Mutating a nanobody against a DUF7344 domain-containing protein

The surface that this nanobody covered was a patch of loops, strands and helices, rich in acidic side chains, on a DUF7344 domain-containing protein from Halobacteria. All structures and binding outcomes described here were computed, not measured.

Target sequence: MVGTHELETVLDVCNHKHRRIVLATLADQEQPISINDLTNAIIKYNHHTPPTEAADETVTEVQISLHHLHLPKLAEAGFIRYDLERQVVESTPQLDREESDLSTILAMDSDLPTS

Starting nanobody: EVQLVESGGGVVQPGRSLRLSCAASGFTFGDHWMHWVRQAPGKGLEWIGNISALGVTDYNPSLKSLVTISRDDSTNTLYLQMNSLRAEDTAIYYCARRNRGLLSGSGSYFDYWGKGTLVTVSS

Residues are numbered sequentially along each chain, not by an antibody scheme. In the starting model, the binder's CDR1 lay against target Glu30 and Gln31, CDR2 gathered around target Glu90, and CDR3 offered arginines to target Glu30 and Asp96.

The first design combined p.Ser52Thr and p.Val56Gln in CDR2. All told, this variant was predicted to bind the target more strongly than the start. Thr52 kept serine's hydrogen bond to target Glu90 and added packing against it. Gln56 rested on target Arg81 as valine had, but its amide could also hydrogen-bond to target Glu90 and the Ser91 backbone. Either mutation may have contributed, and both were carried forward.

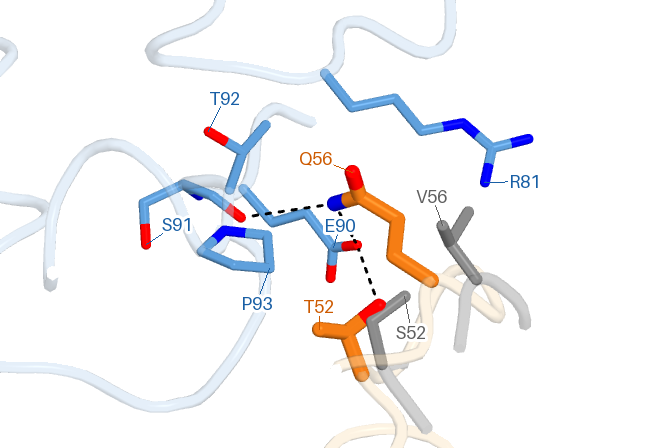
Mutations p.Ser52Thr and p.Val56Gln, with old side chains gray, new ones orange, and target residues including Arg81, Glu90 and Ser91 blue. Here and below, any dashes link polar atoms that lie close in one sampled model; some don't hold up in repeat predictions, and the text doesn't count them.

Next came p.Ala53Tyr in CDR2 and p.Leu102Tyr in CDR3. For this binder, the pair was predicted to hinder binding severely. Ala53 had fitted against target Pro32 while its backbone bonded to Glu90, and binder Leu102 had touched target Ala27 and Glu99. The variant could not be placed reliably, so crowding by the larger rings is only a possible explanation.

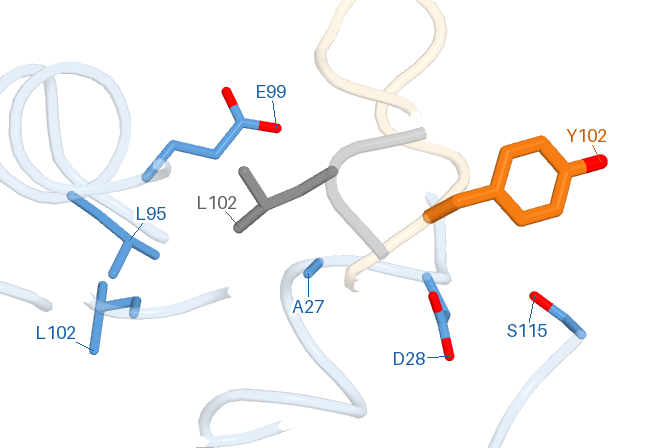
Mutation p.Leu102Tyr beside target Ala27, Asp28 and Glu99.

The CDR2 mutations p.Ala53Leu and p.Asp58Ser likely disfavored complex formation, by a large predicted margin. No dependable pose emerged to show what became of the contacts of Ala53 with target Pro32 and of Asp58 with target Pro93. Both designs that enlarged position 53 had fared badly, suggesting a tight space, although each carried another mutation.

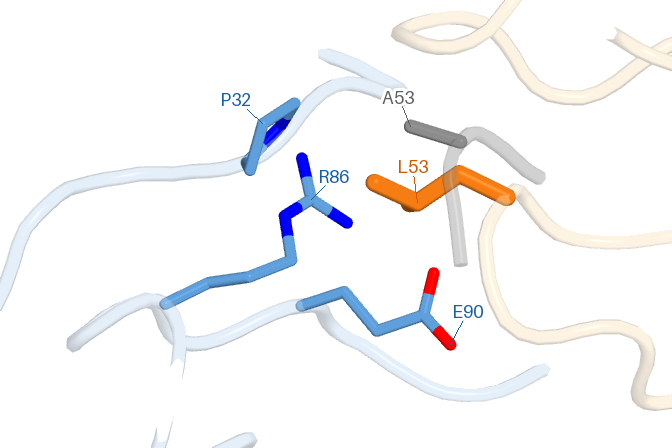
Mutation p.Ala53Leu with target Pro32, Arg86 and Glu90.

Due to p.Arg100Tyr and p.Leu103Lys in CDR3, the modelled interaction was undermined. Arg100 had hydrogen-bonded to target Ser91 and the backbone of Leu26, Ala27 and Gln29, and formed a salt bridge with Asp96. Tyrosine only grazed target Gln29 and Gln31. Lys103 picked up a salt bridge to Asp96 but gave up leucine's hydrophobic contacts with target Ala24, Ala27 and Leu106, and binder Gln56 lost its hydrogen bonds. Supplying the charge from elsewhere apparently could not offset these losses.

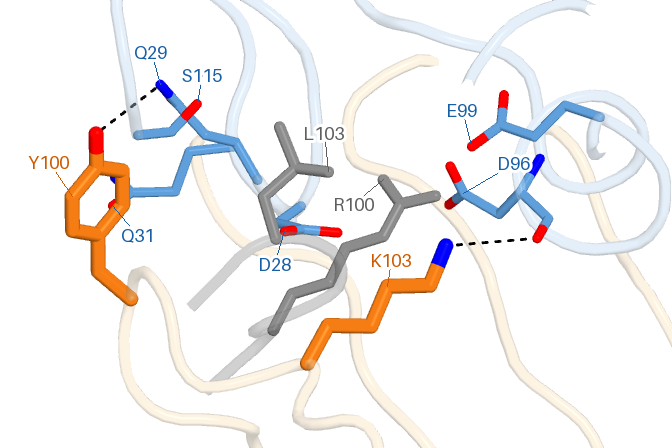
Mutations p.Arg100Tyr and p.Leu103Lys near target Asp28, Gln29 and Asp96, with the old binder laid onto the new pose.

Relative to the best design so far, p.Thr52Asn with p.Arg98Lys made the predicted interaction much weaker. Thr52 had bonded to target Glu90, and Arg98 had formed salt bridges with target Glu30 and Asp96. Lysine keeps the charge but lacks arginine's broad hydrogen-bonding group. That may have mattered, but the model was too uncertain to show it.

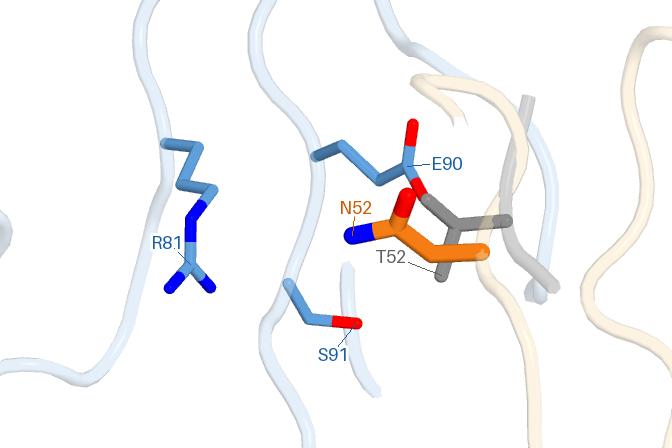
Mutation p.Thr52Asn with target Arg81, Glu90 and Ser91.

The next design carried p.Gln56Val and p.Thr57Ala. All told, it was predicted to bind more weakly. Valine still lay against target Arg81 but could not make glutamine's hydrogen bonds to Glu90 and Ser91. Thr57 had only brushed target Pro93, and alanine made no lasting contact. Position 56 was therefore the likelier cause, in keeping with the first design.

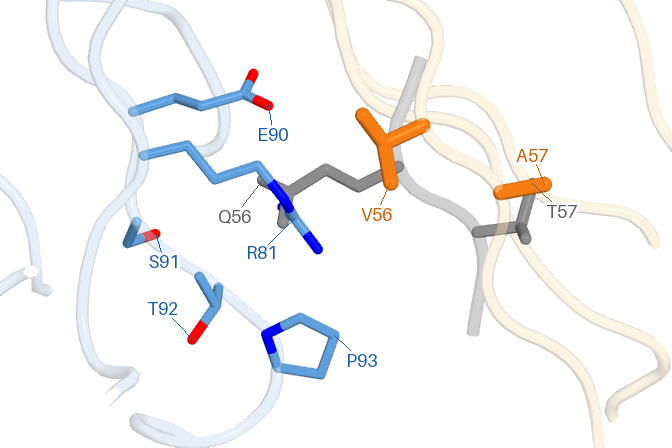
Mutations p.Gln56Val and p.Thr57Ala beside target Arg81, Glu90, Ser91 and Pro93.

For this binder, p.Leu54Asp with p.Arg98Tyr was expected to hinder binding greatly. Leu54 had packed against target Arg81 and Glu90, while Arg98 had paired with the target's carboxylates. No credible complex was obtained, but adding a negative charge and removing a positive one would plausibly suit this acidic surface poorly.

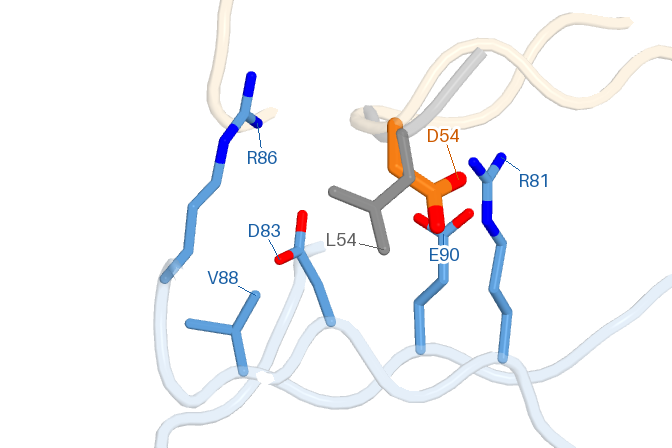
Mutation p.Leu54Asp near target Arg81, Asp83 and Glu90, with the variant laid onto the earlier pose.

Together, p.Asp58Gly and p.Arg98Pro likely disfavored complex formation, and the computed loss was large. Glycine removed the side chain that had rested on target Pro93, and proline could not replace the salt bridges to target Glu30 and Asp96. Both residues can also alter backbone shape, though the binder's position was too uncertain to examine.

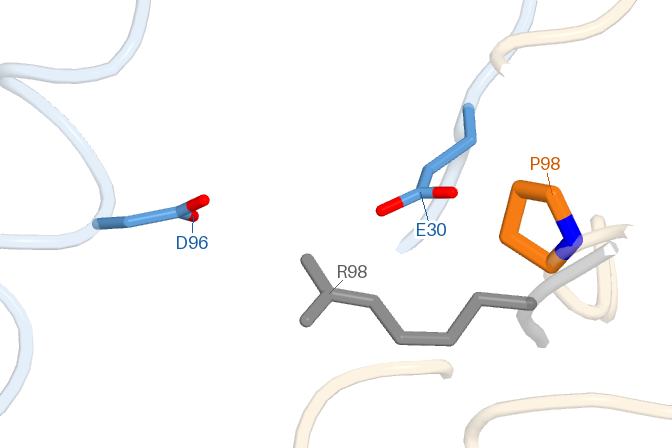
Mutation p.Arg98Pro with target Glu30 and Asp96, overlaid on the earlier pose.

Due to p.His32Tyr in CDR1 and p.Gln56Val, the predicted interaction was badly undermined, leaving no reliable pose. His32 had packed against and hydrogen-bonded to target Gln31, and Gln56 had bonded to target Glu90 and Ser91. The earlier design that restored Val56 had suffered less, hinting that tyrosine added a cost of its own.

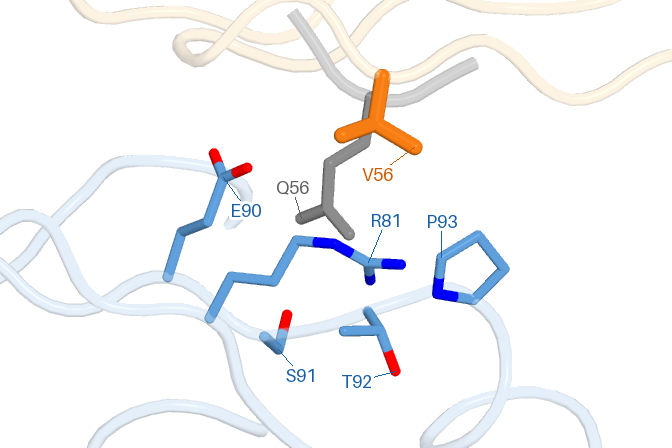
Mutation p.Gln56Val beside target Arg81, Glu90 and Ser91.

Compared with the best design so far, p.Thr52Ser and p.Leu54Thr made the computed interaction far weaker. Both shrank side chains that had packed against target Glu90, and Leu54 had also covered target Arg81. Serine had been workable in the starting design, which casts suspicion on position 54, but no trustworthy structure was available to confirm this.

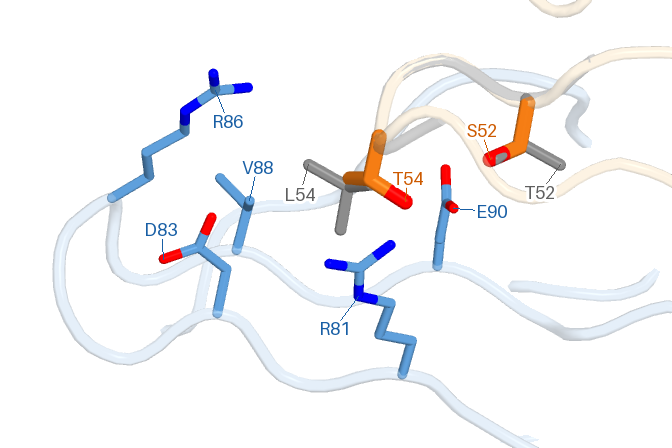
Mutations p.Thr52Ser and p.Leu54Thr near target Arg81, Asp83 and Glu90, overlaid on the earlier pose.

Another design joined p.Trp33Asn to p.Thr52Arg. Overall, it was predicted to bind far more weakly and found no settled placement. Trp33 had spanned the site, contacting target Glu30 and Ser91 and hydrogen-bonding to Glu90. Asparagine was probably too small for that role, and arginine, despite its complementary charge, may have been too long for threonine's place beside Glu90.

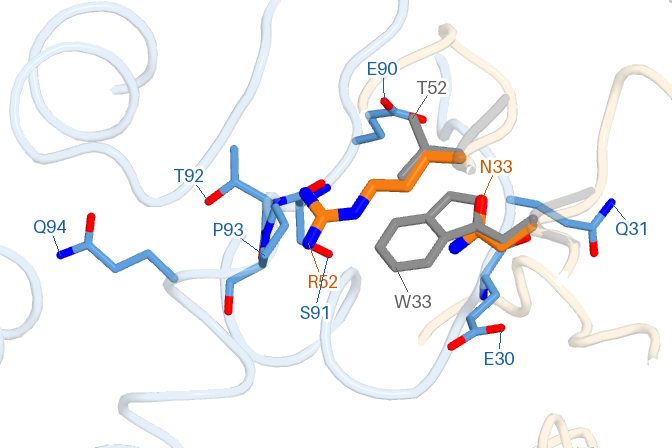
Mutations p.Trp33Asn and p.Thr52Arg with target Glu30, Glu90 and Ser91, overlaid on the earlier pose.

In CDR3, p.Gly101Phe and p.Leu103Thr were predicted to hinder binding markedly. Gly101 had only skimmed target Asp28, whereas Leu103 had lain against target Ala24, Ala27, Ser103 and Leu106. The pair put an aromatic ring near an acid and offered less hydrophobic surface to a largely nonpolar patch. Without a convincing pose, either explanation remained tentative.

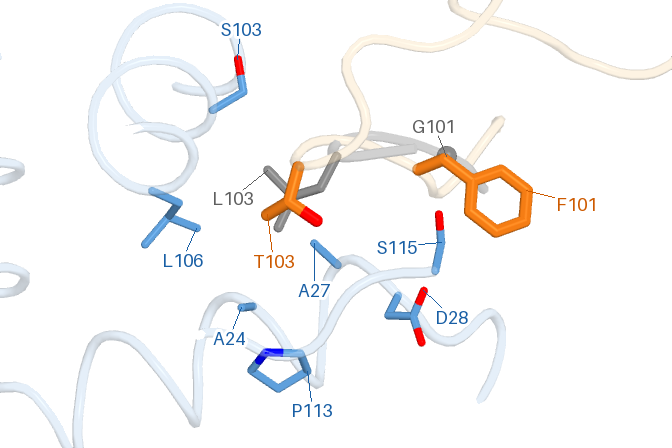
Mutations p.Gly101Phe and p.Leu103Thr beside target Ala24, Ala27, Asp28 and Leu106.

The mutations p.Thr57Leu and p.Leu103Phe likely favored complex formation, according to the prediction. Where threonine had hardly reached the target, Leu57 made a backbone hydrogen bond to target Gln94. Phe103 lost the backbone bond to target Asp28 but kept the position hydrophobic, lying against target Ala27, Leu102, Ser103 and Leu106. Binder Asp31 also gained a salt bridge to target Arg86, so the benefit may have been spread across the interface. This became the best design so far.

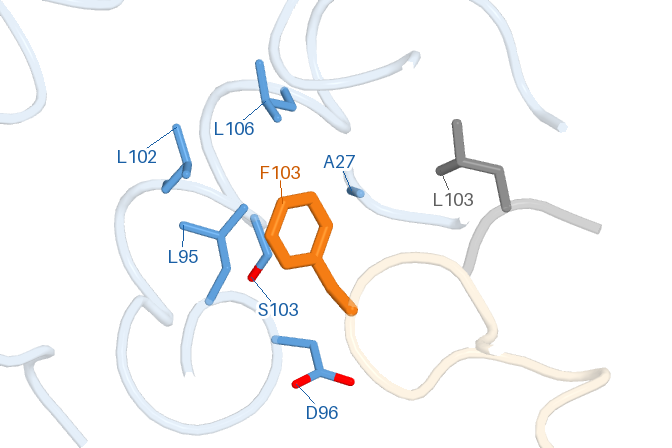
Mutation p.Leu103Phe with target Ala27, Leu102, Ser103 and Leu106, the old binder laid onto the new pose.

Due to p.Arg100Asn and p.Gly101Arg, the modelled interaction was reinforced. In effect, the arginine moved one place along CDR3. Arg101 took over the hydrogen bonds to target Ala27 and Ser91 and the salt bridge to Asp96, adding packing against Asp96 and a backbone-to-backbone bond with Asp28. Asn100 stayed against target Asp28. The new position may have given arginine a better approach to the same site, and both mutations were kept.

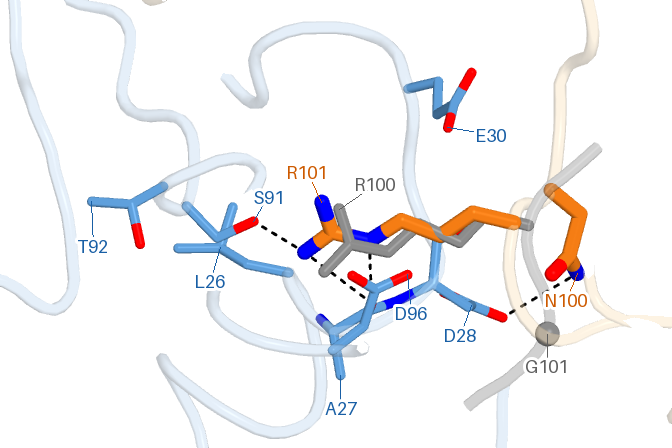
Mutations p.Arg100Asn and p.Gly101Arg among target Ala27, Asp28, Glu30, Ser91 and Asp96.

Relative to that design, p.Tyr59Arg and p.Arg101Lys made the predicted interaction much weaker. Lys101 retained the salt bridge to target Asp96 but lost the hydrogen bonds to Ala27 and Ser91, suggesting that charge alone was insufficient. Tyr59 had lightly touched target Arg97, while Arg59 made no stable contact. Some packing against target Pro93 and Gln94 also disappeared, so lysine could not take all the blame.

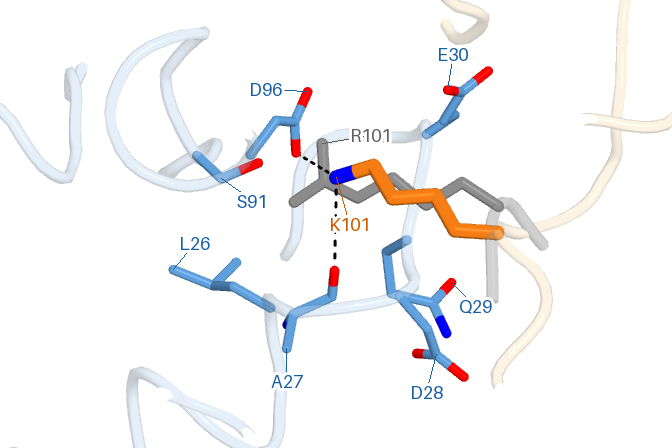
Mutation p.Arg101Lys with target Ala27, Asp28, Ser91 and Asp96.

All told, the variant with p.His32Ser and p.Arg101Tyr was expected to bind far more weakly. Its placement was unresolved, but serine offered less surface to target Gln31 than histidine had, and neutral tyrosine could not reproduce arginine's salt bridge to target Asp96.

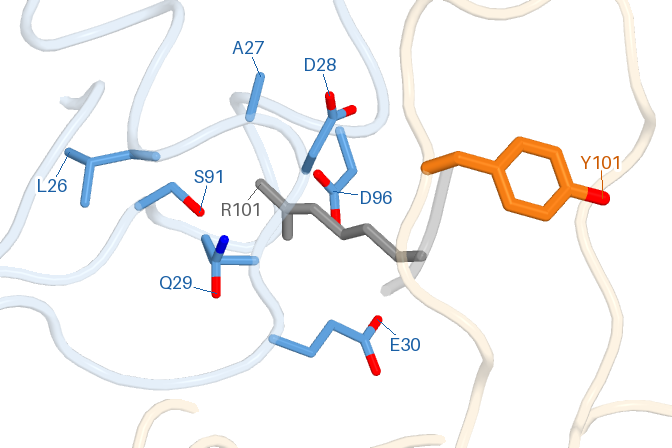
Mutation p.Arg101Tyr beside target Asp28, Glu30, Ser91 and Asp96.

For this binder, p.His32Gln with p.Arg98His was predicted to hinder binding severely, again without a dependable pose. His32 had bonded to target Gln31, and Arg98 had paired with target Glu30. Histidine, shorter than arginine and mostly neutral, would probably maintain that salt bridge poorly, though the two mutations could not be separated.

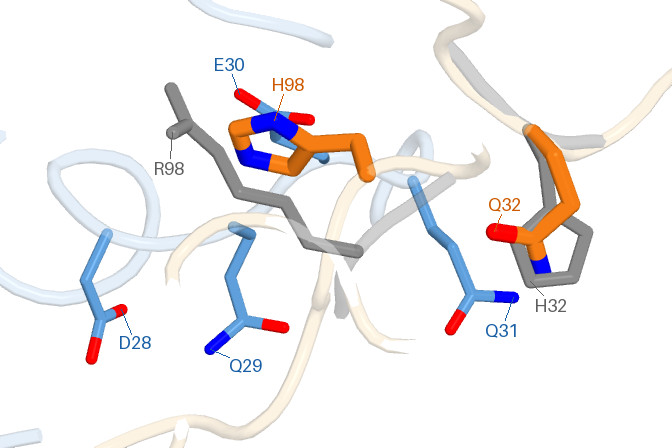
Mutations p.His32Gln and p.Arg98His near target Glu30 and Gln31, overlaid on the earlier pose.

The best design overall carried p.Ser52Thr, p.Val56Gln, p.Thr57Leu, p.Arg100Asn, p.Gly101Arg and p.Leu103Phe. It was predicted to bind far better than the start, with moderate confidence in the modelled interface.

Final nanobody: EVQLVESGGGVVQPGRSLRLSCAASGFTFGDHWMHWVRQAPGKGLEWIGNITALGQLDYNPSLKSLVTISRDDSTNTLYLQMNSLRAEDTAIYYCARRNNRLFSGSGSYFDYWGKGTLVTVSS

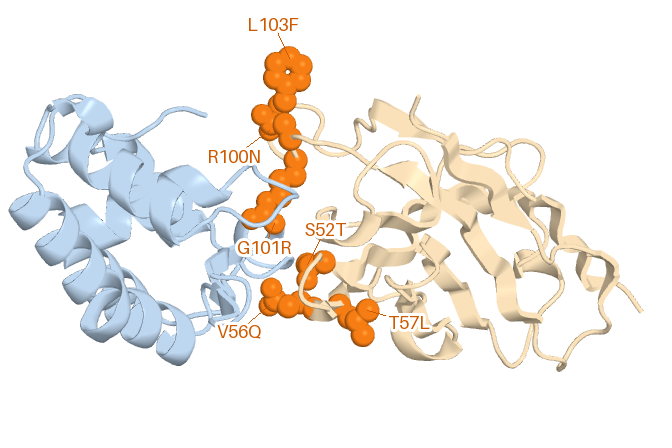
The whole final complex, with the target pale blue, the binder pale orange and side chains that differ from the start as orange spheres.

Taken together, the predictions favor a binder that brings hydrogen-bond donors and positive charge to this target's acidic residues. Around target Glu90, they favor Trp33, Thr52, a small Ala53, a hydrophobic Leu54 and the long, polar Gln56, with the Leu57 backbone reaching target Gln94. At target Glu30 and Gln31, they favor His32, His35 and Arg98. They also favor a CDR3 arginine, better at 101 alongside Asn100, that links target Asp96, Ser91 and the Ala27 backbone. A large hydrophobic residue appears preferable at binder position 103, although it was not among the final model's main contacts.

The changes to avoid are bulk at binder position 53, small polar or acidic residues at 54, polar residues at 103, and replacement of His32, Trp33, Gln56, Arg98 or Arg101, even lysine for arginine. Because every mutation was tested with a partner, these preferences remain inferences from pairs.